Side-chain swaps in a minibinder against Csy4

The target is a Csy4-family CRISPR-associated protein from Pasteurellaceae.

Target sequence: MSELTHYIELKAIPQVDILQTDVIAHGLQILHKFLPLYQGQIGLSFPAYGLGRTLGGIIRVFGNEQHCTQIKTQLIGEGLQDYVLITSVTPVPEEIVEYHRYQRVHRKGQSAIRRTEKFLTQQGKWTEDVRKEMLIHQQNQKTFPHVKLKSSSTKQHFVLAIRQFRLAEPASGLFNAYGLSQVATVPHF

Starting binder sequence: SNYTDAQSDSRLADYLYYAKEYDKYDAMDDAGTLTVQQRQEFLVFLKAYYAAQKRWDDVLDDFEANQ

Modelled complex:
């Protein structure tokens, strides 16, 4: 069971000719190199999430004290301090009444309609009514704050879109290689 | 296929229903017009929508794996 007892923050430093969102993308790219070493025990939050429809300029990194200390050293070794202020390893406050889950959005809106059409057509059940309902839902889907990253395995650029859910109760679980989860929460404070 | 016609029909119906209810509440949340009770309802429909979406995705995944 992961214990999110401590955190550090990566605060984007204003830079000439570098956008805040590019600094955050760079921070996420570097974190992705190291987070797998911690076997899903490191979660991220974005305290300024949604500001200007971005992730904001702050990445908060949660783990135990030892993990946060190790991550800070690794980030300094990558020179990330040239782009962000890296705060000290700090205890999570004791009284937490709000929790957030940060989850990668994997939706392919047109893909869902086409997959359903293919399935139902083969069964003789594809109708205009089903198509209309799915199109309405597709048109109602929001965009979420995102960053452009480069896949280490394919070397291709992709968009990492992140949805924040605000919850009254914590949920335990593992975080992925980007510190996101479909289950686990991080404390909000 | 690992799903009967009744199972896949039920999962699609649930997905379409909860997608519609979720979209309604999501639009009210964006507009800032949710009452306290409607926020509680939204949390219920949010959870139900993601479950229904997964259950329908499982049907589609199974279909595609068997092609």
């Amino acid at each position: 069971m992961s214990e999110l007892t401590h955190y550090i923050e990566l605060k984007a430093i204003p830079q000439v000719d570098i956008l805040q969102t590019d600094v955050i993308a760079h921070g996420l790219q570097i974190l992705h190199k190291f987070l797998p070493l911690y076997q899903g025990q490191i979660g991220l939050s974005f305290p300024a999430y949604g500001l200007g429809r971005t992730l904001g300029g702050i990445i908060r990194v949660f783990g135990n004290e030892q993990h946060c200390t190790q991550i800070k050293t690794q980030l300094i070794g990558e020179g990330l301090q040239d782009y962000v202020l890296i705060t000290s390893v700090t205890p999570v406050p004791e009284e937490i009444v709000e929790y957030h889950r940060y989850q990668r959005v994997h939706r392919k809106g047109q893909s869902a309609i086409r997959r359903t059409e293919k399935f139902l057509t083969q069964q003789g059940k594809w109708t205009e009514d089903v198509r209309k309902e799915m199109l309405i839902h597709q048109q109602n889907q929001k965009t979420f704050p995102h960053v452009k990253l480069k896949s280490s395995s394919t070397k291709q650029h992709f968009v990492l879109a992140i949805r924040q859910f605000r919850l009254a109760e914590p949920a335990s679980g593992l975080f992925n290689a980007y510190g996101l989860s479909q289950v686990a929460t991080v404390p909000h404070f | 296929s690992n799903y009967t016609d009744a199972q896949s029909d039920s999962r699609l119906a649930d997905y379409l229903y909860y997608a519609k209810e979720y979209d309604k509440y999501d639009a009210m949340d964006d507009a800032g017009t949710l009452t306290v009770q409607q926020r509680q309802e939204f949390l219920v429909f949010l959870k139900a929508y993601y479950a229904a979406q997964k259950r329908w995705d499982d049907v589609l995944d199974d279909f595609e794996a068997n092609q």

The structures and binding effects described here, however plausible, are computed rather than measured.

The first mutant combines Q7E and S8V in the binder's first helix, and is predicted to be affinity-neutral. Position 7 makes no lasting contact as either glutamine or glutamate, and valine at 8 rests on target F119 just as serine does. A salt bridge appears between binder D5 and target K125 without evident benefit. The starting design remains the running best.

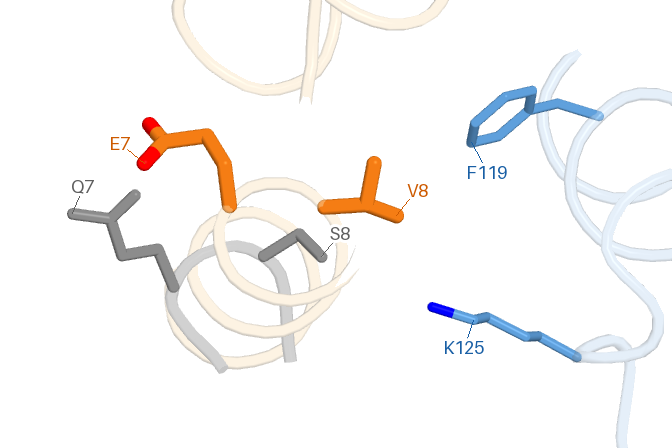
Q7E and S8V near target F119 and K125, with old side chains in gray, new ones in orange and target residues in blue. Here and below, any dashes link polar atoms that lie close in one sampled model; only those that persist from model to model count as bonds in the text.

Following L46N, in the second helix, the binder is predicted to bind more strongly. Leucine lies against target F165, whereas asparagine hydrogen-bonds to target Q103, and binder Y50 now settles on target V105. These target residues all lie in strands, and the inference is that a small amide with a polar partner suits this spot better than a hydrophobic contact. L46N is carried forward.

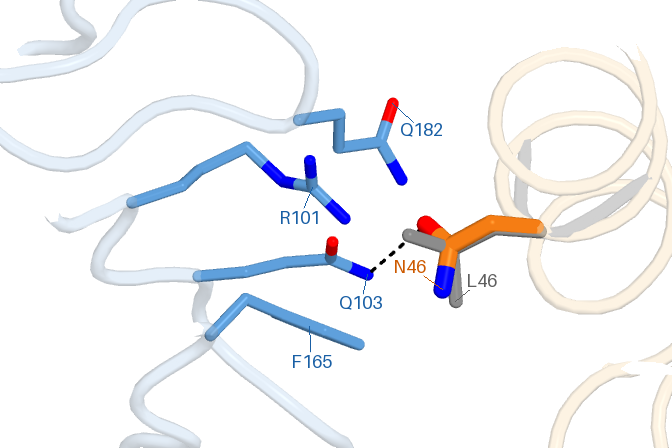
L46N with target R101, Q103, F165 and Q182, the old binder overlaid on the new pose.

Swapping in Q40R is expected to leave an equally good binder. Neither side chain at this second-helix position holds on to the target, so the added charge has no steady partner. Binder D57 picks up a salt bridge to target R115, but the running best is unchanged.

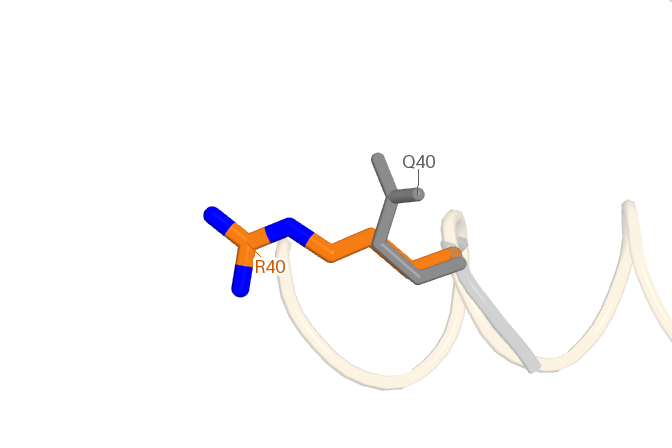
Q40R, with no target residue close enough to draw.

The F63W mutant is modelled as affinity-neutral. Near the end of the second helix, phenylalanine sits against target K118, F119 and Q122. Tryptophan keeps all three and adds a hydrogen bond to Q122, and the bridge from binder D57 to target R115 appears again. The smaller ring seems to supply what this patch needs already, and F63 stays.

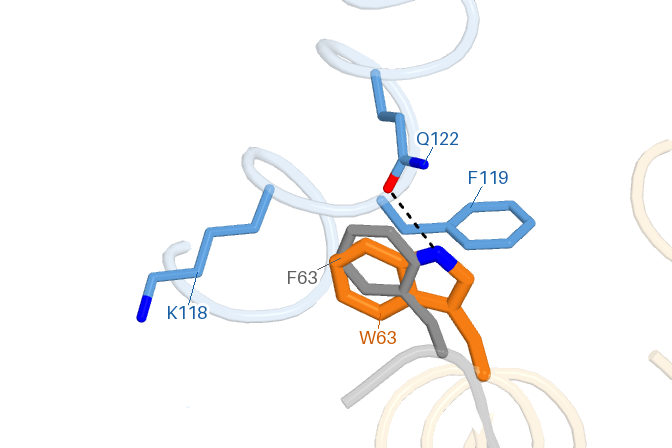
F63W beside target K118, F119 and Q122.

Following Y49T and E64Y, both in the second helix, predicted binding is weaker. Binder Y49 lies against target H137 and hydrogen-bonds to it, while the much shorter threonine has no stable contact. Tyrosine at 64 leans on target R115 and K118 but gives up glutamate's salt bridge to R115. Binder Y50 also leaves target V105. Either swap could account for the decline, and neither is kept.

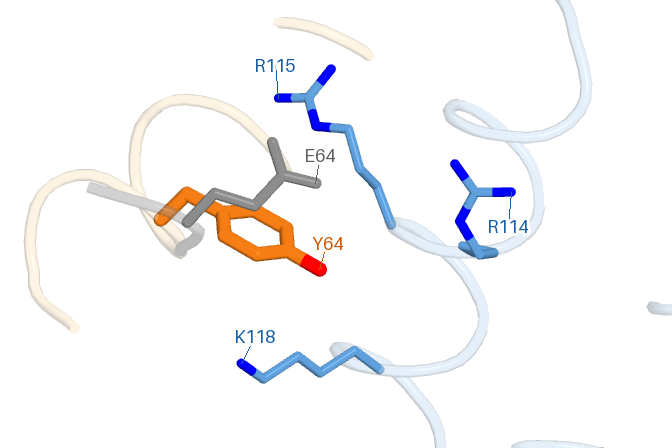
E64Y beside target R114, R115 and K118.

Swapping in Y50W and E64Q is predicted to give a weaker binder. Tryptophan at 50 touches target V105 as tyrosine does. Glutamine at 64 still reaches target R115, but with a neutral hydrogen bond in place of a salt bridge. Losing the charge pair is a plausible cause, although the bulkier ring at 50 cannot be excluded.

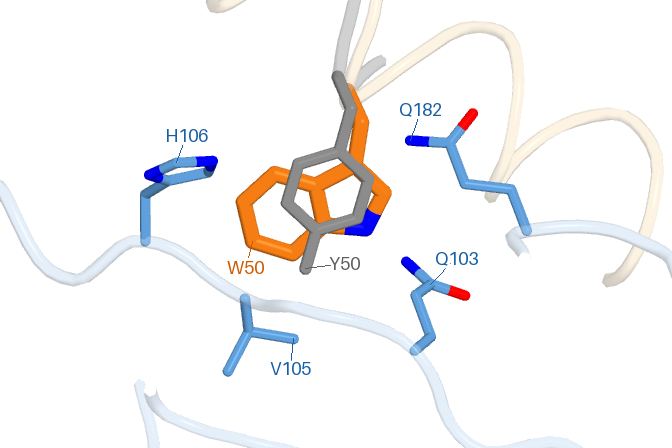
Y50W among target Q103, V105, H106 and Q182.

The mutant carrying Y49L and L60Y shows a large drop in computed affinity. Leucine at 49 has no hydroxyl to offer target H137 and only grazes it. Tyrosine at 60 keeps leucine's contact with target R115 but loses target F119. Other contacts rearrange: binder E64 switches from target R115 to K118, and binder Y50 from target V105 to Q182. This suggests that the pair disturbs the seating of the second helix.

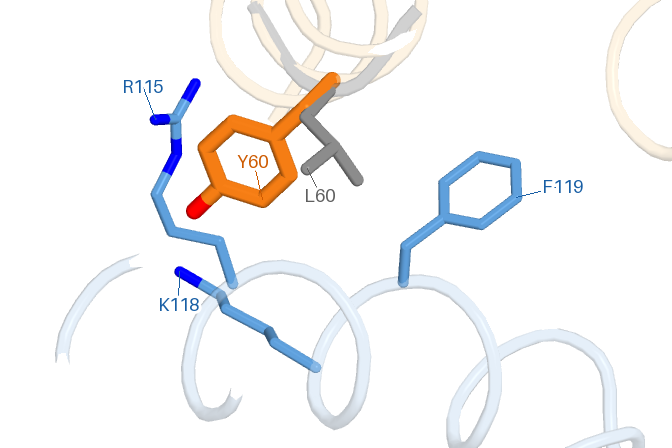
L60Y with target R115, K118 and F119, the old binder overlaid on the new pose.

Following D30T and L43R, the binder is expected to bind about as strongly as before. Threonine at 30, late in the first helix, replaces a salt bridge to target K142 with a hydrogen bond. At 43, in the second helix, arginine and leucine alike only brush target R101. Binder D57 again pairs with target R115. Both positions look tolerant of these swaps, though opposing effects could cancel, and neither swap is adopted.

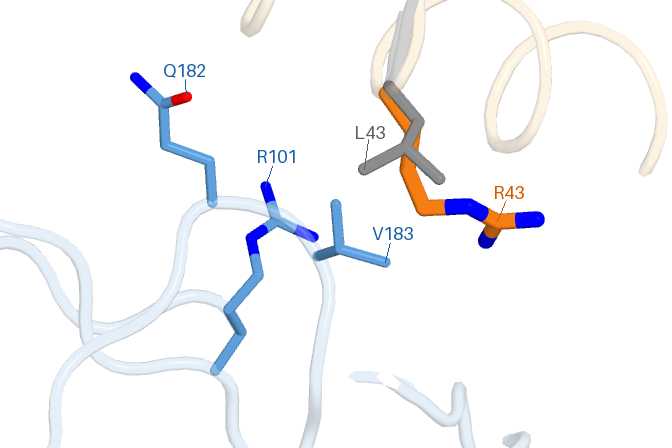
L43R near target R101, Q182 and V183.

Swapping in D23S and Q67M leaves a weaker binder in the prediction. Binder D23, in the first helix, nestles against target H137 and N140 and hydrogen-bonds to both; serine retains only a contact with N140. Methionine at the binder's tip lies on target K118, which glutamine scarcely reaches. The lost hydrogen bonds are a likely cost, apparently not repaid by new contacts from binder Y15 and L16 to target M134, but the two swaps are not separated.

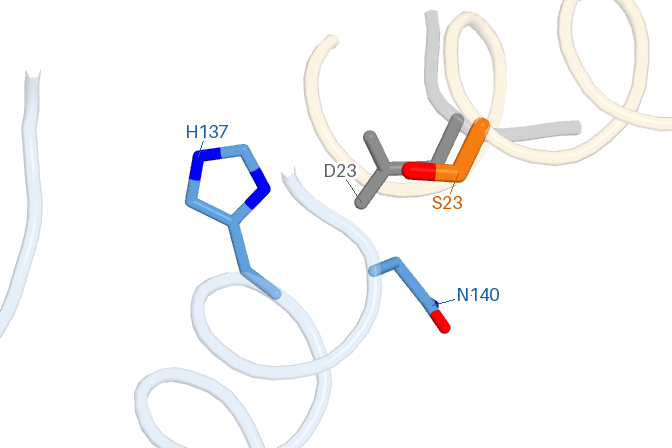
D23S beside target H137 and N140.

The L43P mutant is predicted to reduce affinity. Proline sits closer against target R101 than leucine does, and binder N46 gains contact with target F165, so the contacts do not explain the loss. Proline lacks the backbone NH that a helix needs for its hydrogen bonding. Strain in the second helix would fit both this result and the apparent tolerance of arginine here.

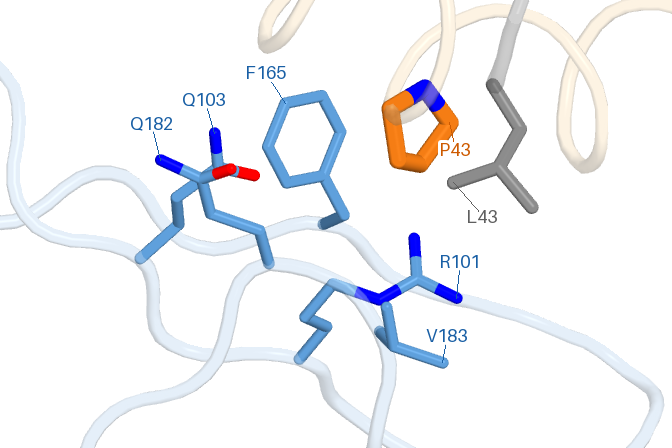
L43P among target R101, Q103, F165, Q182 and V183.

Following E64D, modelled binding is about as strong as before. Aspartate is one carbon shorter but preserves the salt bridge to target R115, which also gains a hydrogen bond from the backbone of binder L60. Set beside the mutants containing E64Y and E64Q, this suggests that charge matters more than length at 64. The running best keeps glutamate.

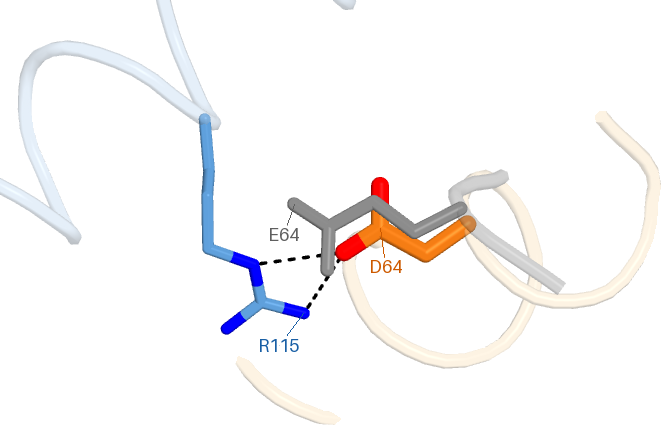
E64D beside target R115.

Swapping in Y49W and Q67M is expected to weaken the binder. Tryptophan still covers target H137 but loses tyrosine's hydrogen bond to it, and methionine again rests on target K118. Threonine, leucine and tryptophan at 49 all forfeit that bond in mutants that fare worse, which points to the tyrosine hydroxyl. Each comes with a second swap, however, and Q67M is itself shared by two of the poorer mutants.

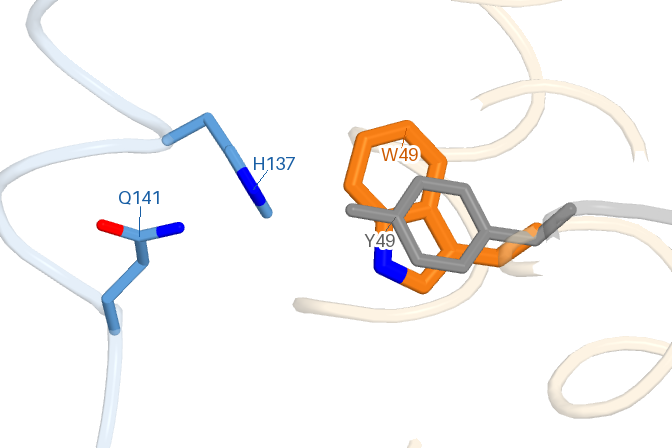
Y49W near target H137 and Q141.

The mutant with S8M and R39Q is predicted to enhance affinity. Arginine at 39, early in the second helix, has no steady partner. Glutamine lies against target L167 and hydrogen-bonds to the backbone of target A168, while binder F42 and L43 gain contacts with target R163 and R101, respectively. Methionine at 8 keeps the contact with target F119 and offers it more nonpolar surface. The new contacts suggest a role for Q39, but either swap may contribute. Both join L46N in the running best.

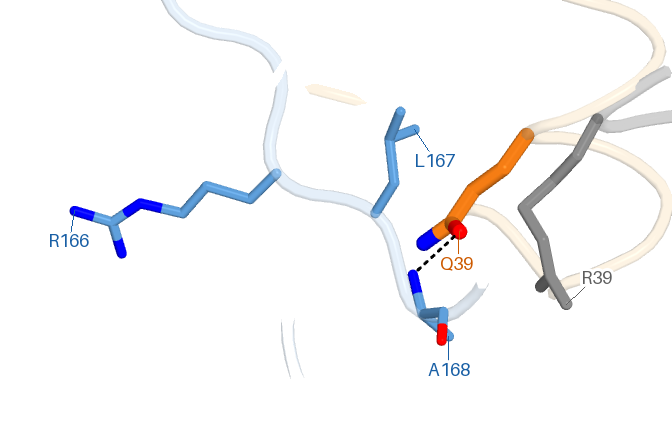
R39Q beside target R166, L167 and A168.

Following L12G and F63L, the binder is predicted to bind more weakly. Glycine at 12 removes the side chain that meets target L120, and it also tends to loosen helices. Leucine at 63 touches target F119 but no longer K118 or Q122. Binder M8 and V59 lose their hold on target F119 as well, so the two smaller residues probably undo part of the hydrophobic cluster that both helices form around that ring.

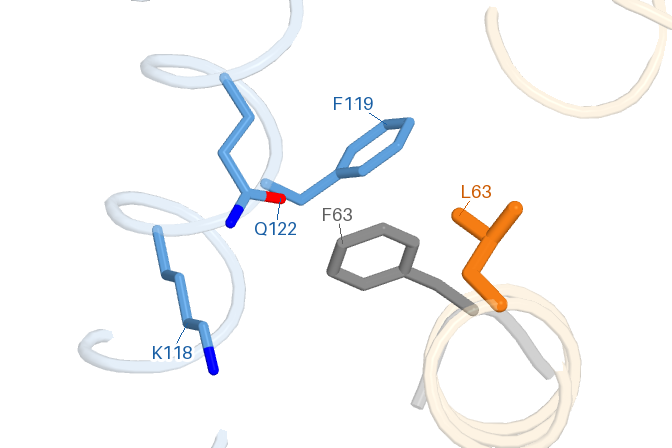
F63L beside target K118, F119 and Q122.

Swapping in W56R gives a binder computed to be weaker. Tryptophan, in the second helix, hydrogen-bonds to target T116 and presses against both T116 and F119. Arginine makes only glancing contacts with target A112, T116 and M134. This single swap ties the loss to position 56, where a flexible, charged chain seems a poor substitute for a broad ring that both fills space and donates a hydrogen bond.

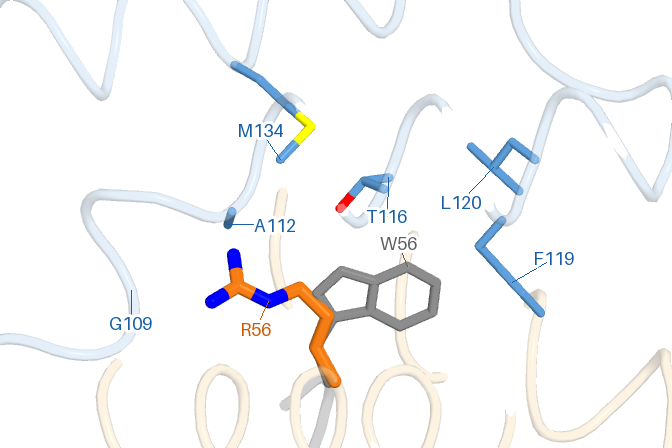
W56R among target G109, A112, T116, F119, L120 and M134.

The mutant pairing Q40R with F45V raises predicted affinity. Glutamine at 40 only skims target E169, but arginine forms a salt bridge with it, and binder V36 moves against the same residue. Position 45 makes no steady contact either way, and the recent contacts of binder F42 and L43 with target R163 and R101 lapse. Q40R alone makes no difference in the earlier background, so its bridge may depend on Q39 engaging the neighboring target residues, or on F45V. Both swaps are carried forward.

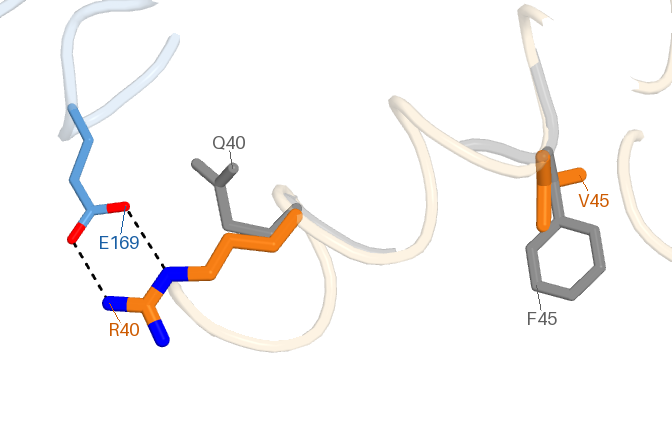
Q40R and F45V, with target E169.

Following N46T and V59W, modelled binding is weaker. Threonine at 46 loses the hydrogen bond to target Q103 and hardly reaches target F165, and binder K47 lets go of target V183. Tryptophan at 59 meets target F119 as valine does. Since neither leucine nor threonine at 46 makes asparagine's bond, its loss is a reasonable explanation, though the added bulk at 59 may also count.

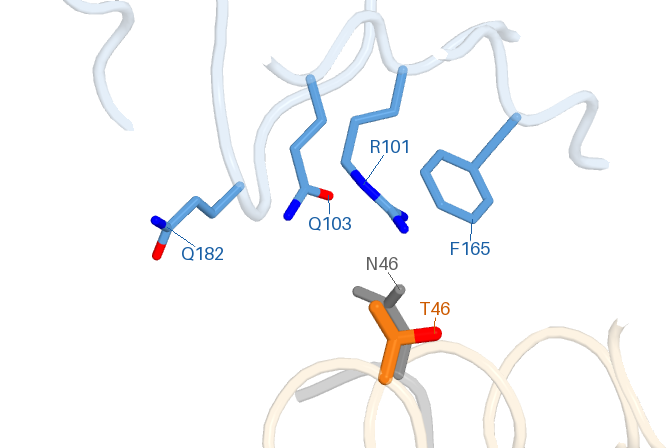
N46T among target R101, Q103, F165 and Q182.

Swapping in D26H and W56T is predicted to leave a far weaker binder. Binder D26, in the first helix, forms salt bridges with target K142 and R163; histidine touches and hydrogen-bonds to R163 but makes neither bridge. Threonine at 56 loses all of tryptophan's contacts with target T116 and F119. Damage at two separate patches may explain the size of the drop, and the running best stands.

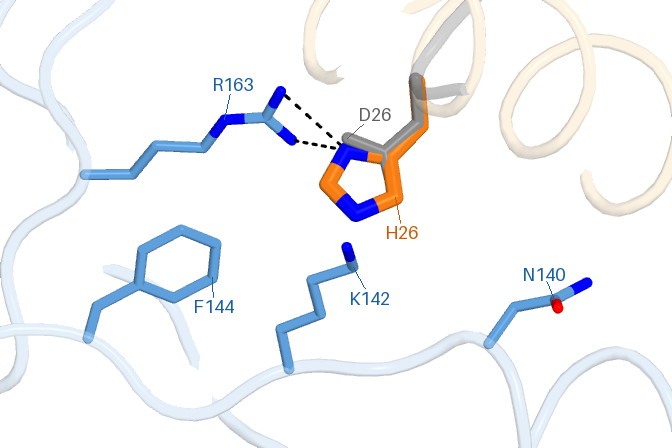
D26H near target N140, K142, F144 and R163.

The best design overall carries S8M, R39Q, Q40R, F45V and L46N, and is predicted to bind far better than the start.

Its sequence: SNYTDAQMDSRLADYLYYAKEYDKYDAMDDAGTLTVQQQREFLVVNKAYYAAQKRWDDVLDDFEANQ

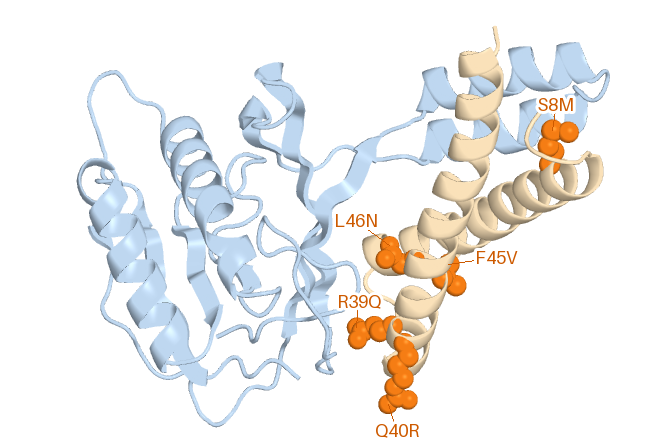
The whole final complex, with the target in pale blue, the binder in pale orange and side chains that differ from the start as orange spheres.

Against this target, the predictions favor a hydrophobic cluster around target F119 and L120, supplied by binder M8, L12, W56, V59, L60 and F63. Tryptophan at 56 has the most direct support, and position 63 accepts phenylalanine or tryptophan. Beyond that cluster they favor well-placed hydrogen bonds: binder Y49 and D23 to target H137, binder N46 to target Q103, and binder Q39 to the backbone of target A168. They also favor complementary charges, with an acid at binder 26 facing target K142 and R163, either acid at binder 64 facing target R115, and arginine at binder 40 when it can reach target E169.

The predictions argue against proline at binder position 43 and arginine at 56. With less certainty, because the swaps come in pairs, they also argue against shrinking the binder's side chains at 12, 56 and 63, placing tyrosine at 60, neutralizing 26 or 64, and giving up the hydrogen bonds at 23, 46 and 49.